The target is the transcription factor Pcc1 from Plasmodiidae.

Target sequence: MMDGKPCIITHTIEVNCLSERYSAILLKCLESDESLKQNGMYKHVNTSGSTIKIEIQSSSYEDIRYKAKNIYDYLHFFFKTVETFA

Starting nanobody, numbered sequentially along the chain: QVQLVESGGGLVQAGGSLRLSCAASGFTLWRKIIAWFRRAPGKEREFVAAILGPDVDTFYTDSVKGRFTISRDHAKNTVSLQMNSLRPEDTAVYYCATPILSLDREYWGQGTRVTVSA

Predicted complex (target, then binder):
Amino acid sequence: MMDGKPCIITHTIEVNCLSERYSAILLKCLESDESLKQNGMYKHVNTSGSTIKIEIQSSSYEDIRYKAKNIYDYLHFFFKTVETFA
Amino acid sequence: QVQLVESGGGLVQAGGSLRLSCAASGFTLWRKIIAWFRRAPGKEREFVAAILGPDVDTFYTDSVKGRFTISRDHAKNTVSLQMNSLRPEDTAVYYCATPILSLDREYWGQGTRVTVSA
């Protein structure tokens, strides 16, 4: 298409959590946090065993960076929490 | 306006107790990850305790385990940290945080100061 339609950028974060228990808790946290959902911080999230996969979409690299930073900071916060008790 | 405000700090003798409160305005704490961190004089901020997920999963750093209890009050939109059997090494400024609000900022708010005297 020649004019007007922005590209859709997809950024995928895949993390091997410490266990299936922790990937399940993280999924619940991400799906339950209304501020993440209402602000469109991610498009899709799902788990497979101890792995969580988070998909971010936007038409702008700047917005992808912003959303990715928020998700990485969220993950860092989560893992500092569970690592302390693992 | 979105805010987290800490309160409940003070001066207490070793072996005493304090209850800290973290109040949110402009958003709900329901089902969010909420954590307490502390910064002792001359030291880096360290994790203290967190409450996670809809099932009220809680986590504590080893040095406070069994002495501190984190809890959430949905009706009051607050998270509390009950600190028992306080020791001089618990002296610090205590901050509450949630990933979206606190991790985007250099500043940790003003915090609430806890001083434990021998």
């Amino acid at each position: 298409m020649m004019d007007g339609k922005p590209c859709i950028i997809t950024h995928t974060i895949e993390v091997n959590c410490l266990s299936e228990r922790y990937s399940a808790i993280l999924l619940k946290c991400l799906e339950s946090d209304e501020s993440l959902k209402q602000n469109g911080m991610y498009k899709h999230v799902n788990t497979s065993g101890s792995t969580i996969k988070i998909e971010i979409q936007s038409s702008s690299y700047e917005d992808i960076r912003y959303k990715a930073k928020n998700i990485y900071d969220y993950l860092h916060f989560f893992f500092k929490t569970v690592e302390t008790f693992a | 306006q979105v805010q987290l405000v800490e309160s409940g700090g003070g001066l207490v003798q070793a072996g005493g107790s304090l209850r800290l409160s973290c109040a949110a305005s402009g958003f709900t704490l329901w089902r969010k990850i909420i954590a307490w961190f502390r910064r002792a004089p001359g030291k880096e901020r360290e994790f203290v305790a967190a409450i996670l997920g809809p099932d009220v999963d809680t986590f504590y750093t080893d040095s406070v385990k069994g002495r501190f209890t984190i809890s959430r009050d949905h009706a009051k939109n607050t998270v509390s940290l009950q600190m028992n059997s306080l020791r001089p090494e618990d002296t610090a400024v205590y901050y509450c945080a949630t990933p979206i609000l606190s991790l985007d900022r250099e500043y940790w708010g003003q915090g609430t100061r806890v001083t434990v005297s021998a």

Every structure and binding verdict here is predicted from a modeled interface, not measured.

## Mutant 1: R31H+K32Y+I100S

R31H+K32Y+I100S likely disfavors complex formation, going by the prediction. In the starting design, our first reference, CDR1 Arg31 rests against target Ser32, while its neighbor Lys32 forms a salt bridge with target Asp33 and a hydrogen bond to target Ser35. CDR3 Ile100 contacts target Leu36.

The mutant cannot be placed reliably on the target. Losing the charge pair is a plausible cause, but the three edits are not separated here. The reference stays.

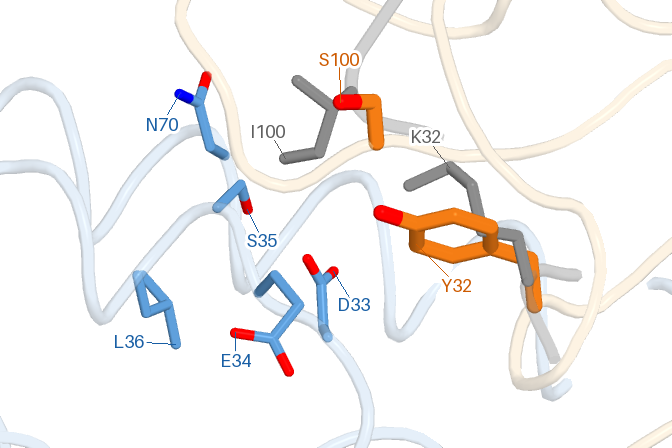
K32Y and I100S near target Asp33, Ser35 and Leu36, with old side chains in gray, new ones in orange and target residues in blue. Throughout, dashed lines are the polar contacts of just the one model drawn; only those that persist from model to model count as bonds in the text.

## Mutant 2: A35F

Following A35F, this binder is expected to hold the target less tightly. CDR1 Ala35 sits against target Phe77, and with phenylalanine in its place no dependable binding mode emerges. Probably there is room for a methyl group but not a ring. The edit is dropped.

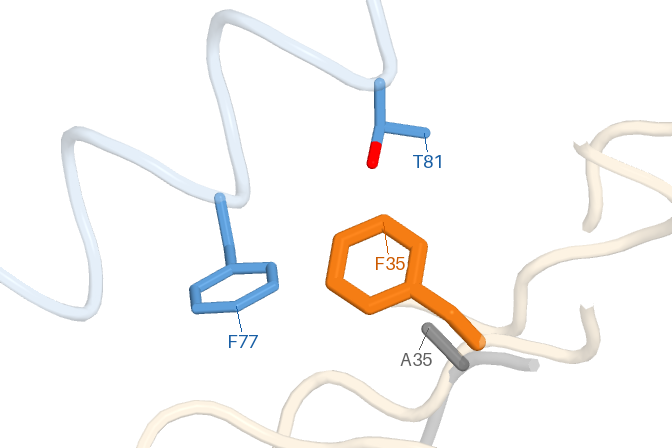
A35F beside target Phe77 and Thr81.

## Mutant 3: I100S

On this prediction, I100S would make binding about the same. The binder gives up the Ile100 contact with target Leu36, and serine finds no stable partner. Elsewhere, binder Phe59 picks up target Ile25 and binder Asp104 picks up target Tyr66, which may compensate. The isoleucine seems dispensable, but the reference is unchanged.

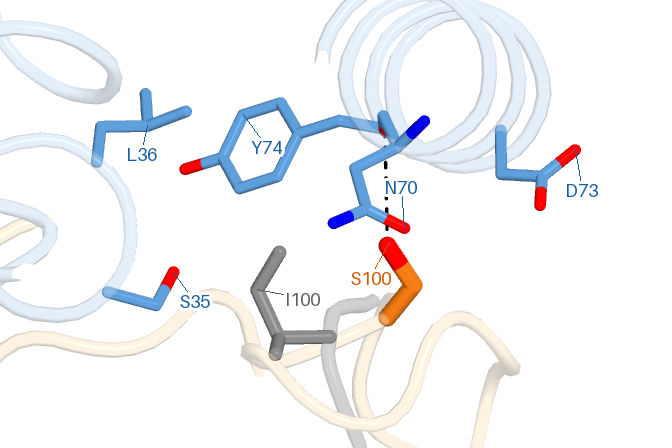
I100S with target Ser35, Leu36, Asn70, Asp73 and Tyr74.

## Mutant 4: W30S+I34V+I100S

Honestly, the W30S+I34V+I100S mutant looks like an improvement in the model. CDR1 positions 30 and 34 have no consistent target contact before or after. Binder position 100 again lets go of target Leu36, and the serine only grazes target Asp33 and Tyr74. Next door, binder Leu101 gains a backbone hydrogen bond to target Asp33 and packs against target Asn70 and Ile71.

Since I100S alone is neutral, one or both CDR1 edits presumably contribute, perhaps by changing how the loops settle. All three edits carry forward in the new reference.

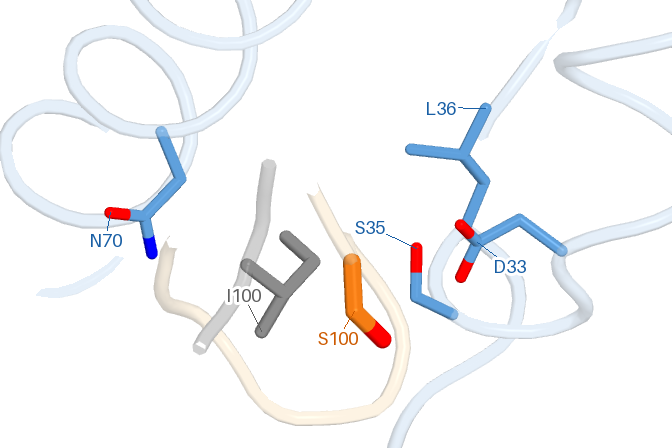
I100S with target Asp33, Ser35, Leu36 and Asn70.

## Mutant 5: D57S+F59M+P99V

The predicted annotation for D57S+F59M+P99V is affinity-neutral. In CDR2, Ser57 loses the aspartate's contact with target Ile25. Binder Phe59 spans target Arg21, Tyr22, Ile25, Thr81 and Val82, whereas methionine reaches only target Phe85. CDR3 Val99 keeps the proline's contacts with target Tyr74 and Phe77.

The salt bridge from binder Asp55 to target Lys28 also goes, while binder Val56 and Leu101 pick up target Lys28 and Met41, respectively. Gains may offset losses, and none of these edits is kept.

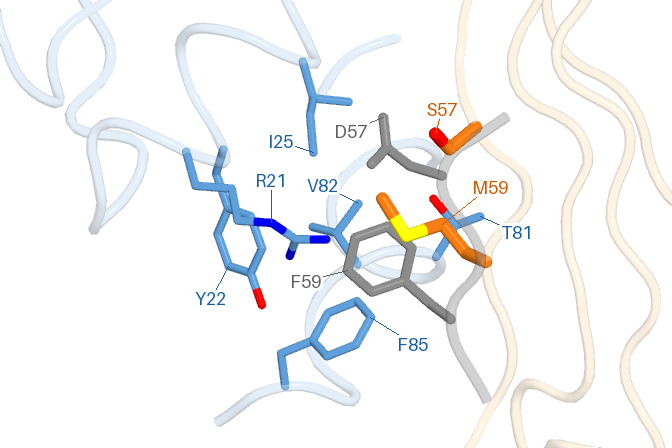
F59M and D57S with target Arg21, Tyr22, Ile25, Thr81, Val82 and Phe85.

## Mutant 6: P99T

As modeled, P99T likely leaves complex formation unaffected. Threonine holds on to target Phe77 but not Tyr74, and binder Ile33 loses target Cys29, among other packing losses. A new salt bridge between binder Glu106 and target Lys80 may balance this. The reference keeps its proline.

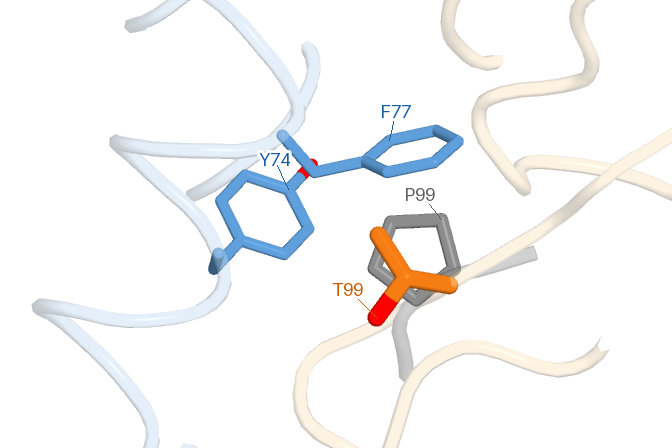
P99T against target Tyr74 and Phe77.

## Mutant 7: S100N

Following S100N, this binder is predicted to bind about as tightly as the reference. Binder Ser100 merely brushes target Asp33 and Tyr74, and asparagine makes no lasting contact. Binder Leu101 loses its hydrogen bond to target Asp33 and its packing with target Ile71, suggesting that neither is essential. Serine stays.

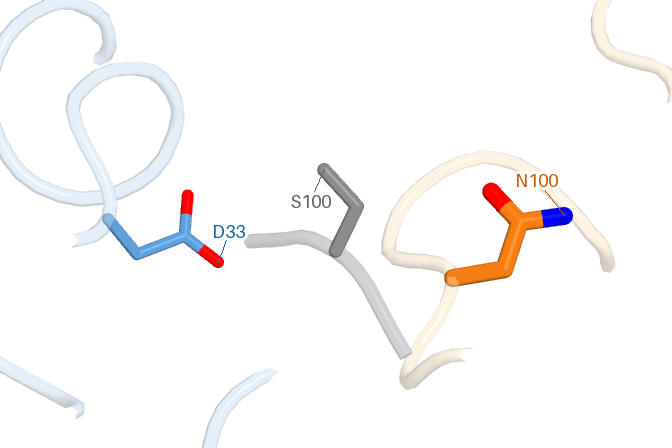
S100N near target Asp33.

## Mutant 8: A50N

On this prediction, A50N would make binding essentially no different. CDR2 Ala50 lies against target Thr81, and asparagine keeps that contact and adds a hydrogen bond to it. However, binder Leu52 loses target Phe78. The new bond may only repay that loss and the cost of taking an amide out of water. The edit is not kept.

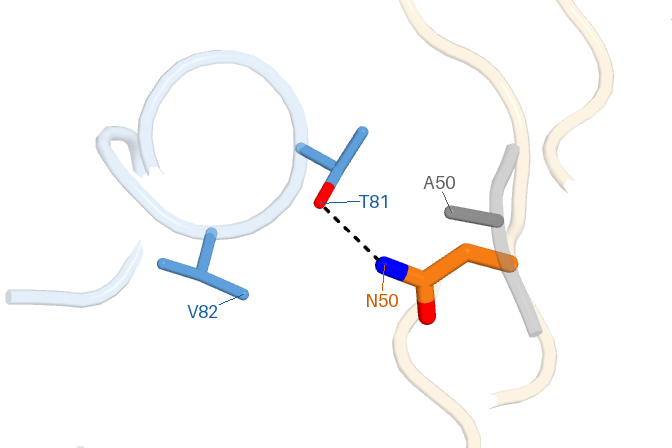
A50N beside target Thr81 and Val82.

## Mutant 9: A50L+F59Y+E106F

Honestly, the A50L+F59Y+E106F mutant looks like a big step backward for predicted binding. In the reference, binder Ala50 meets target Thr81, binder Phe59 covers the patch around target Tyr22, Ile25 and Val82, and binder Glu106 leans on target Phe77.

The mutant has no trustworthy pose to read contacts from. Every edit adds bulk at an existing contact, so crowding is a reasonable guess, though no single edit can be blamed. All are dropped.

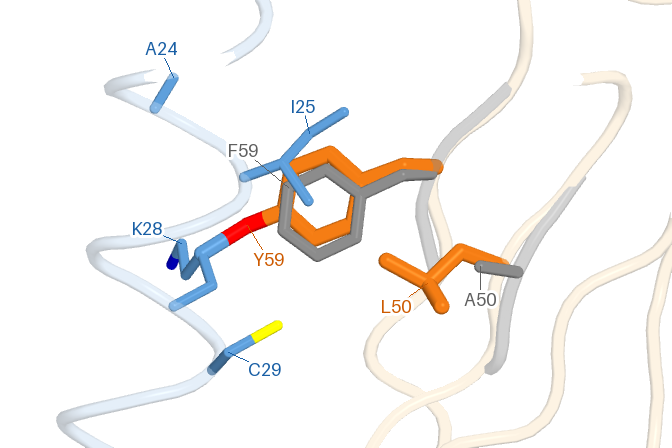
F59Y and A50L with target Ala24, Ile25, Lys28 and Cys29, the old binder overlaid on the new pose.

## Mutant 10: G53V+D57Y+L101W

The computed annotation for G53V+D57Y+L101W is affinity-reducing. Binder Gly53 lightly touches target Cys29, while valine presses on target Ser32. Binder Tyr57 keeps the aspartate's contact with target Ile25. Binder Leu101 nestles among target Leu36, Asn70, Ile71 and Tyr74, with a backbone bond to target Asp33, but tryptophan only skims target Ser35.

The whole binder shifts, and its Asp55 loses the salt bridge to target Lys28. The indole may be too large for the leucine's site, or the valine may displace CDR2. The reference stands.

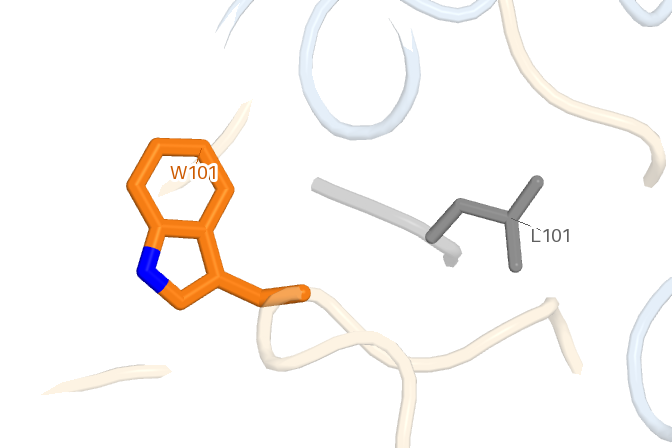
L101W with the old binder overlaid on the new pose and no target residue close enough to draw.

## Mutant 11: P99I

P99I likely favors complex formation, according to the model. Isoleucine retains the proline's contacts with target Tyr74 and Phe77 and extends to target Asp73. Binder Asp104 and Glu106 gain salt bridges to target Lys69 and Lys80, respectively, although binder Ala35 and Leu101 shed some contacts.

A larger nonpolar side chain seems to suit this aromatic patch: the smaller threonine is neutral, as is the combination containing valine. This mutant becomes the reference.

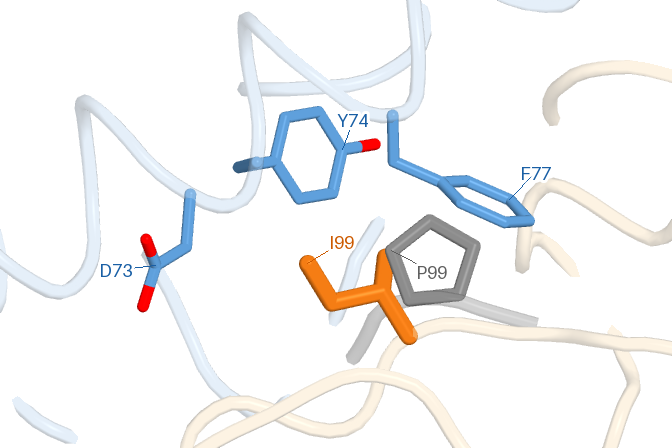
P99I against target Asp73, Tyr74 and Phe77.

## Mutant 12: V56D

Following V56D, this binder is predicted to grip the target more tightly. Neither valine nor aspartate at this CDR2 position makes a persistent target contact, so the contacts do not explain the gain. Extra negative charge on a loop near target Lys28 could help, but that is conjecture. V56D joins the reference.

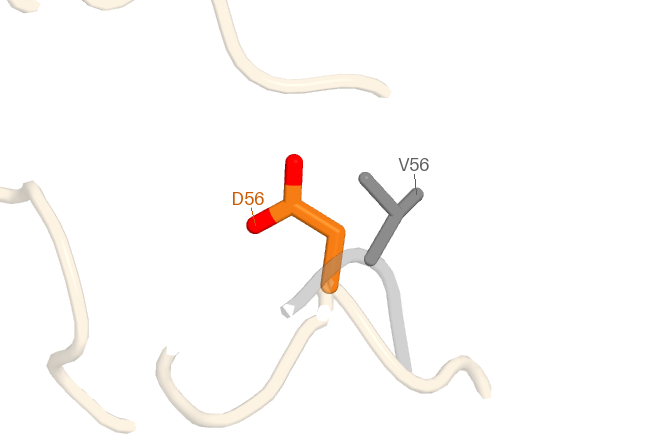
V56D, with no target residue near enough to be shown.

## Mutant 13: G53K

On this prediction, G53K would make binding much weaker. Binder Gly53 just reaches target Cys29 and Ser32. Lysine gains a backbone hydrogen bond to that serine, but binder Arg31 loses its contact there, and binder Ile33 and Leu52 both come off target Phe78. A long side chain probably wedges the hydrophobic surfaces apart. Glycine stays.

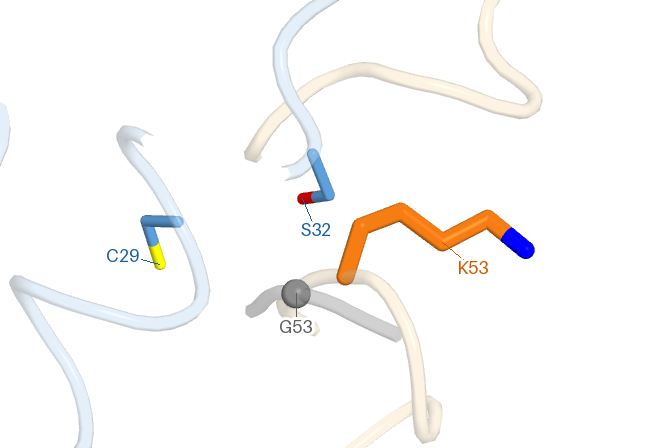
G53K beside target Cys29 and Ser32.

## Mutant 14: A50Q+D55L+S102N

Honestly, the modeled A50Q+D55L+S102N mutant looks like a major setback. Binder Gln50 keeps the contact with target Thr81 and adds a hydrogen bond. Binder Asn102 grazes target Ser35, as serine does, and also target Asn39. Binder Leu55 loses the aspartate's salt bridge to target Lys28 and finds no replacement.

That lost charge pair is a suspect, but mutant 5 loses it without a net penalty, so glutamine's bulk may matter too. None of the edits is kept.

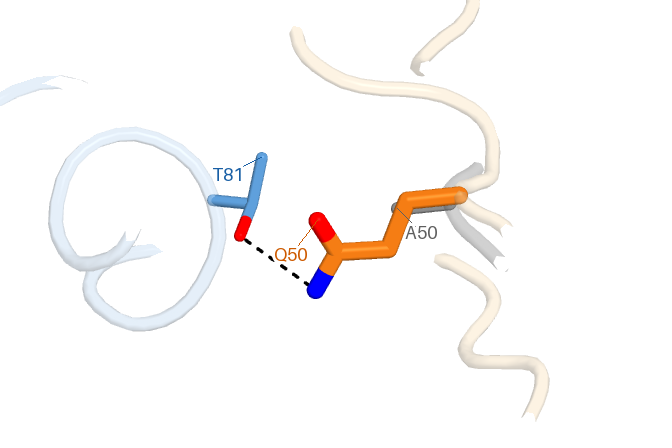
A50Q next to target Thr81.

## Mutant 15: S102R

S102R comes out of the prediction as affinity-neutral. At this CDR3 position, arginine turns a glancing touch on target Ser35 into real packing, but it gains no salt bridge. This looks like a tolerant spot on the rim of the interface. The reference is unchanged.

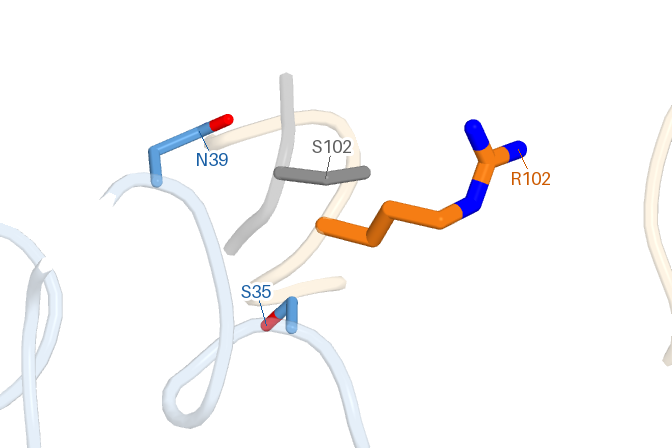
S102R near target Ser35 and Asn39.

## Mutant 16: I33L

I33L likely disfavors complex formation, and by a wide predicted margin. CDR1 Ile33 fits among target Cys29, Tyr74, Phe77 and Phe78. Leucine keeps both phenylalanines and reaches target Thr81, but loses the cysteine and tyrosine. The two side chains are equal in size and similarly hydrophobic, so the position of the branch appears to be what counts. Isoleucine stays.

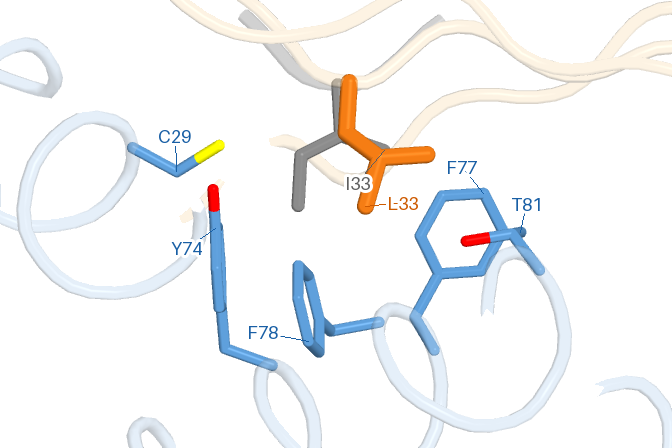
I33L among target Cys29, Tyr74, Phe77, Phe78 and Thr81.

## Mutant 17: S102L

Following S102L, this binder is expected to bind about as well as the reference. Like arginine, leucine sits more fully against target Ser35 than serine does. With charged and nonpolar replacements both neutral, this contact probably contributes little. The edit is not carried forward.

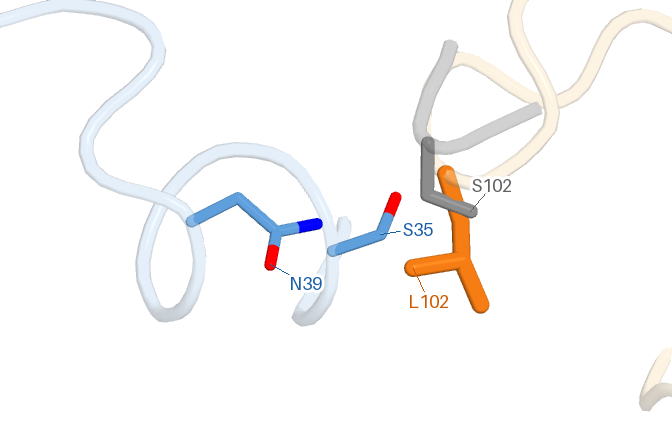
S102L near target Ser35 and Asn39.

## Mutant 18: A35Y

On this prediction, A35Y would make binding far weaker. In the current reference, binder Ala35 has only a faint contact with target Thr81. Tyrosine packs against target Phe77 and Thr81 and hydrogen-bonds to both, in the phenylalanine's case to its backbone.

Meanwhile, binder Ala50 loses target Thr81, binder Leu52 loses target Cys29, and binder Glu106 loses its salt bridge to target Lys80. Taken with A35F, this suggests that a ring here fits only by displacing other parts of the interface. Alanine stays.

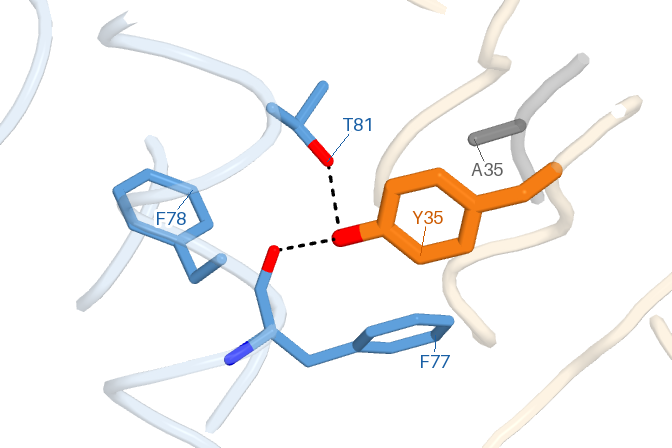
A35Y with target Phe77, Phe78 and Thr81.

## The resulting design and what Pcc1 wants

The best design overall is mutant 12, which carries W30S+I34V+V56D+P99I+I100S relative to the start. It is predicted to bind far better than the starting nanobody, with moderate confidence in the modeled interface.

Final sequence: QVQLVESGGGLVQAGGSLRLSCAASGFTLSRKIVAWFRRAPGKEREFVAAILGPDDDTFYTDSVKGRFTISRDHAKNTVSLQMNSLRPEDTAVYYCATISLSLDREYWGQGTRVTVSA

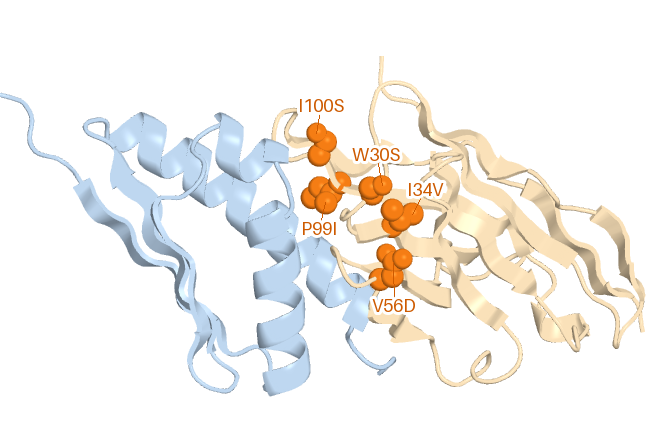
The whole final complex, with the target in pale blue, the binder in pale orange and the side chains that differ from the start as orange spheres.

The predictions favor well-shaped aliphatic side chains against the target helix carrying Tyr74, Phe77 and Phe78. That means isoleucine at binder positions 33 and 99. In the final model they are flanked by binder Leu52, on target Ile25, Cys29 and Phe78, and binder Leu101, on target Leu36, Asn70 and Tyr74. Binder Phe59 covers target Arg21, Tyr22, Ile25 and Val82, though no single edit tests these three flanking residues.

Around that core, the predictions favor an acidic CDR2. Binder Asp55 and Asp57 pair with target Lys28, and binder Asp56 helps without a steady contact. In CDR3, Glu106 adds a salt bridge to target Lys80. Binder positions 100 and 102 tolerate varied side chains, and serine is enough at both.

The changes to avoid are aromatic rings at binder position 35, a long side chain in place of binder Gly53, and even the conservative leucine at binder position 33. Binder position 50 accepts alanine or asparagine, while leucine and glutamine appear only in combinations that fare much worse. Across these models, an added hydrogen bond brings no net gain when it comes at the cost of existing hydrophobic packing.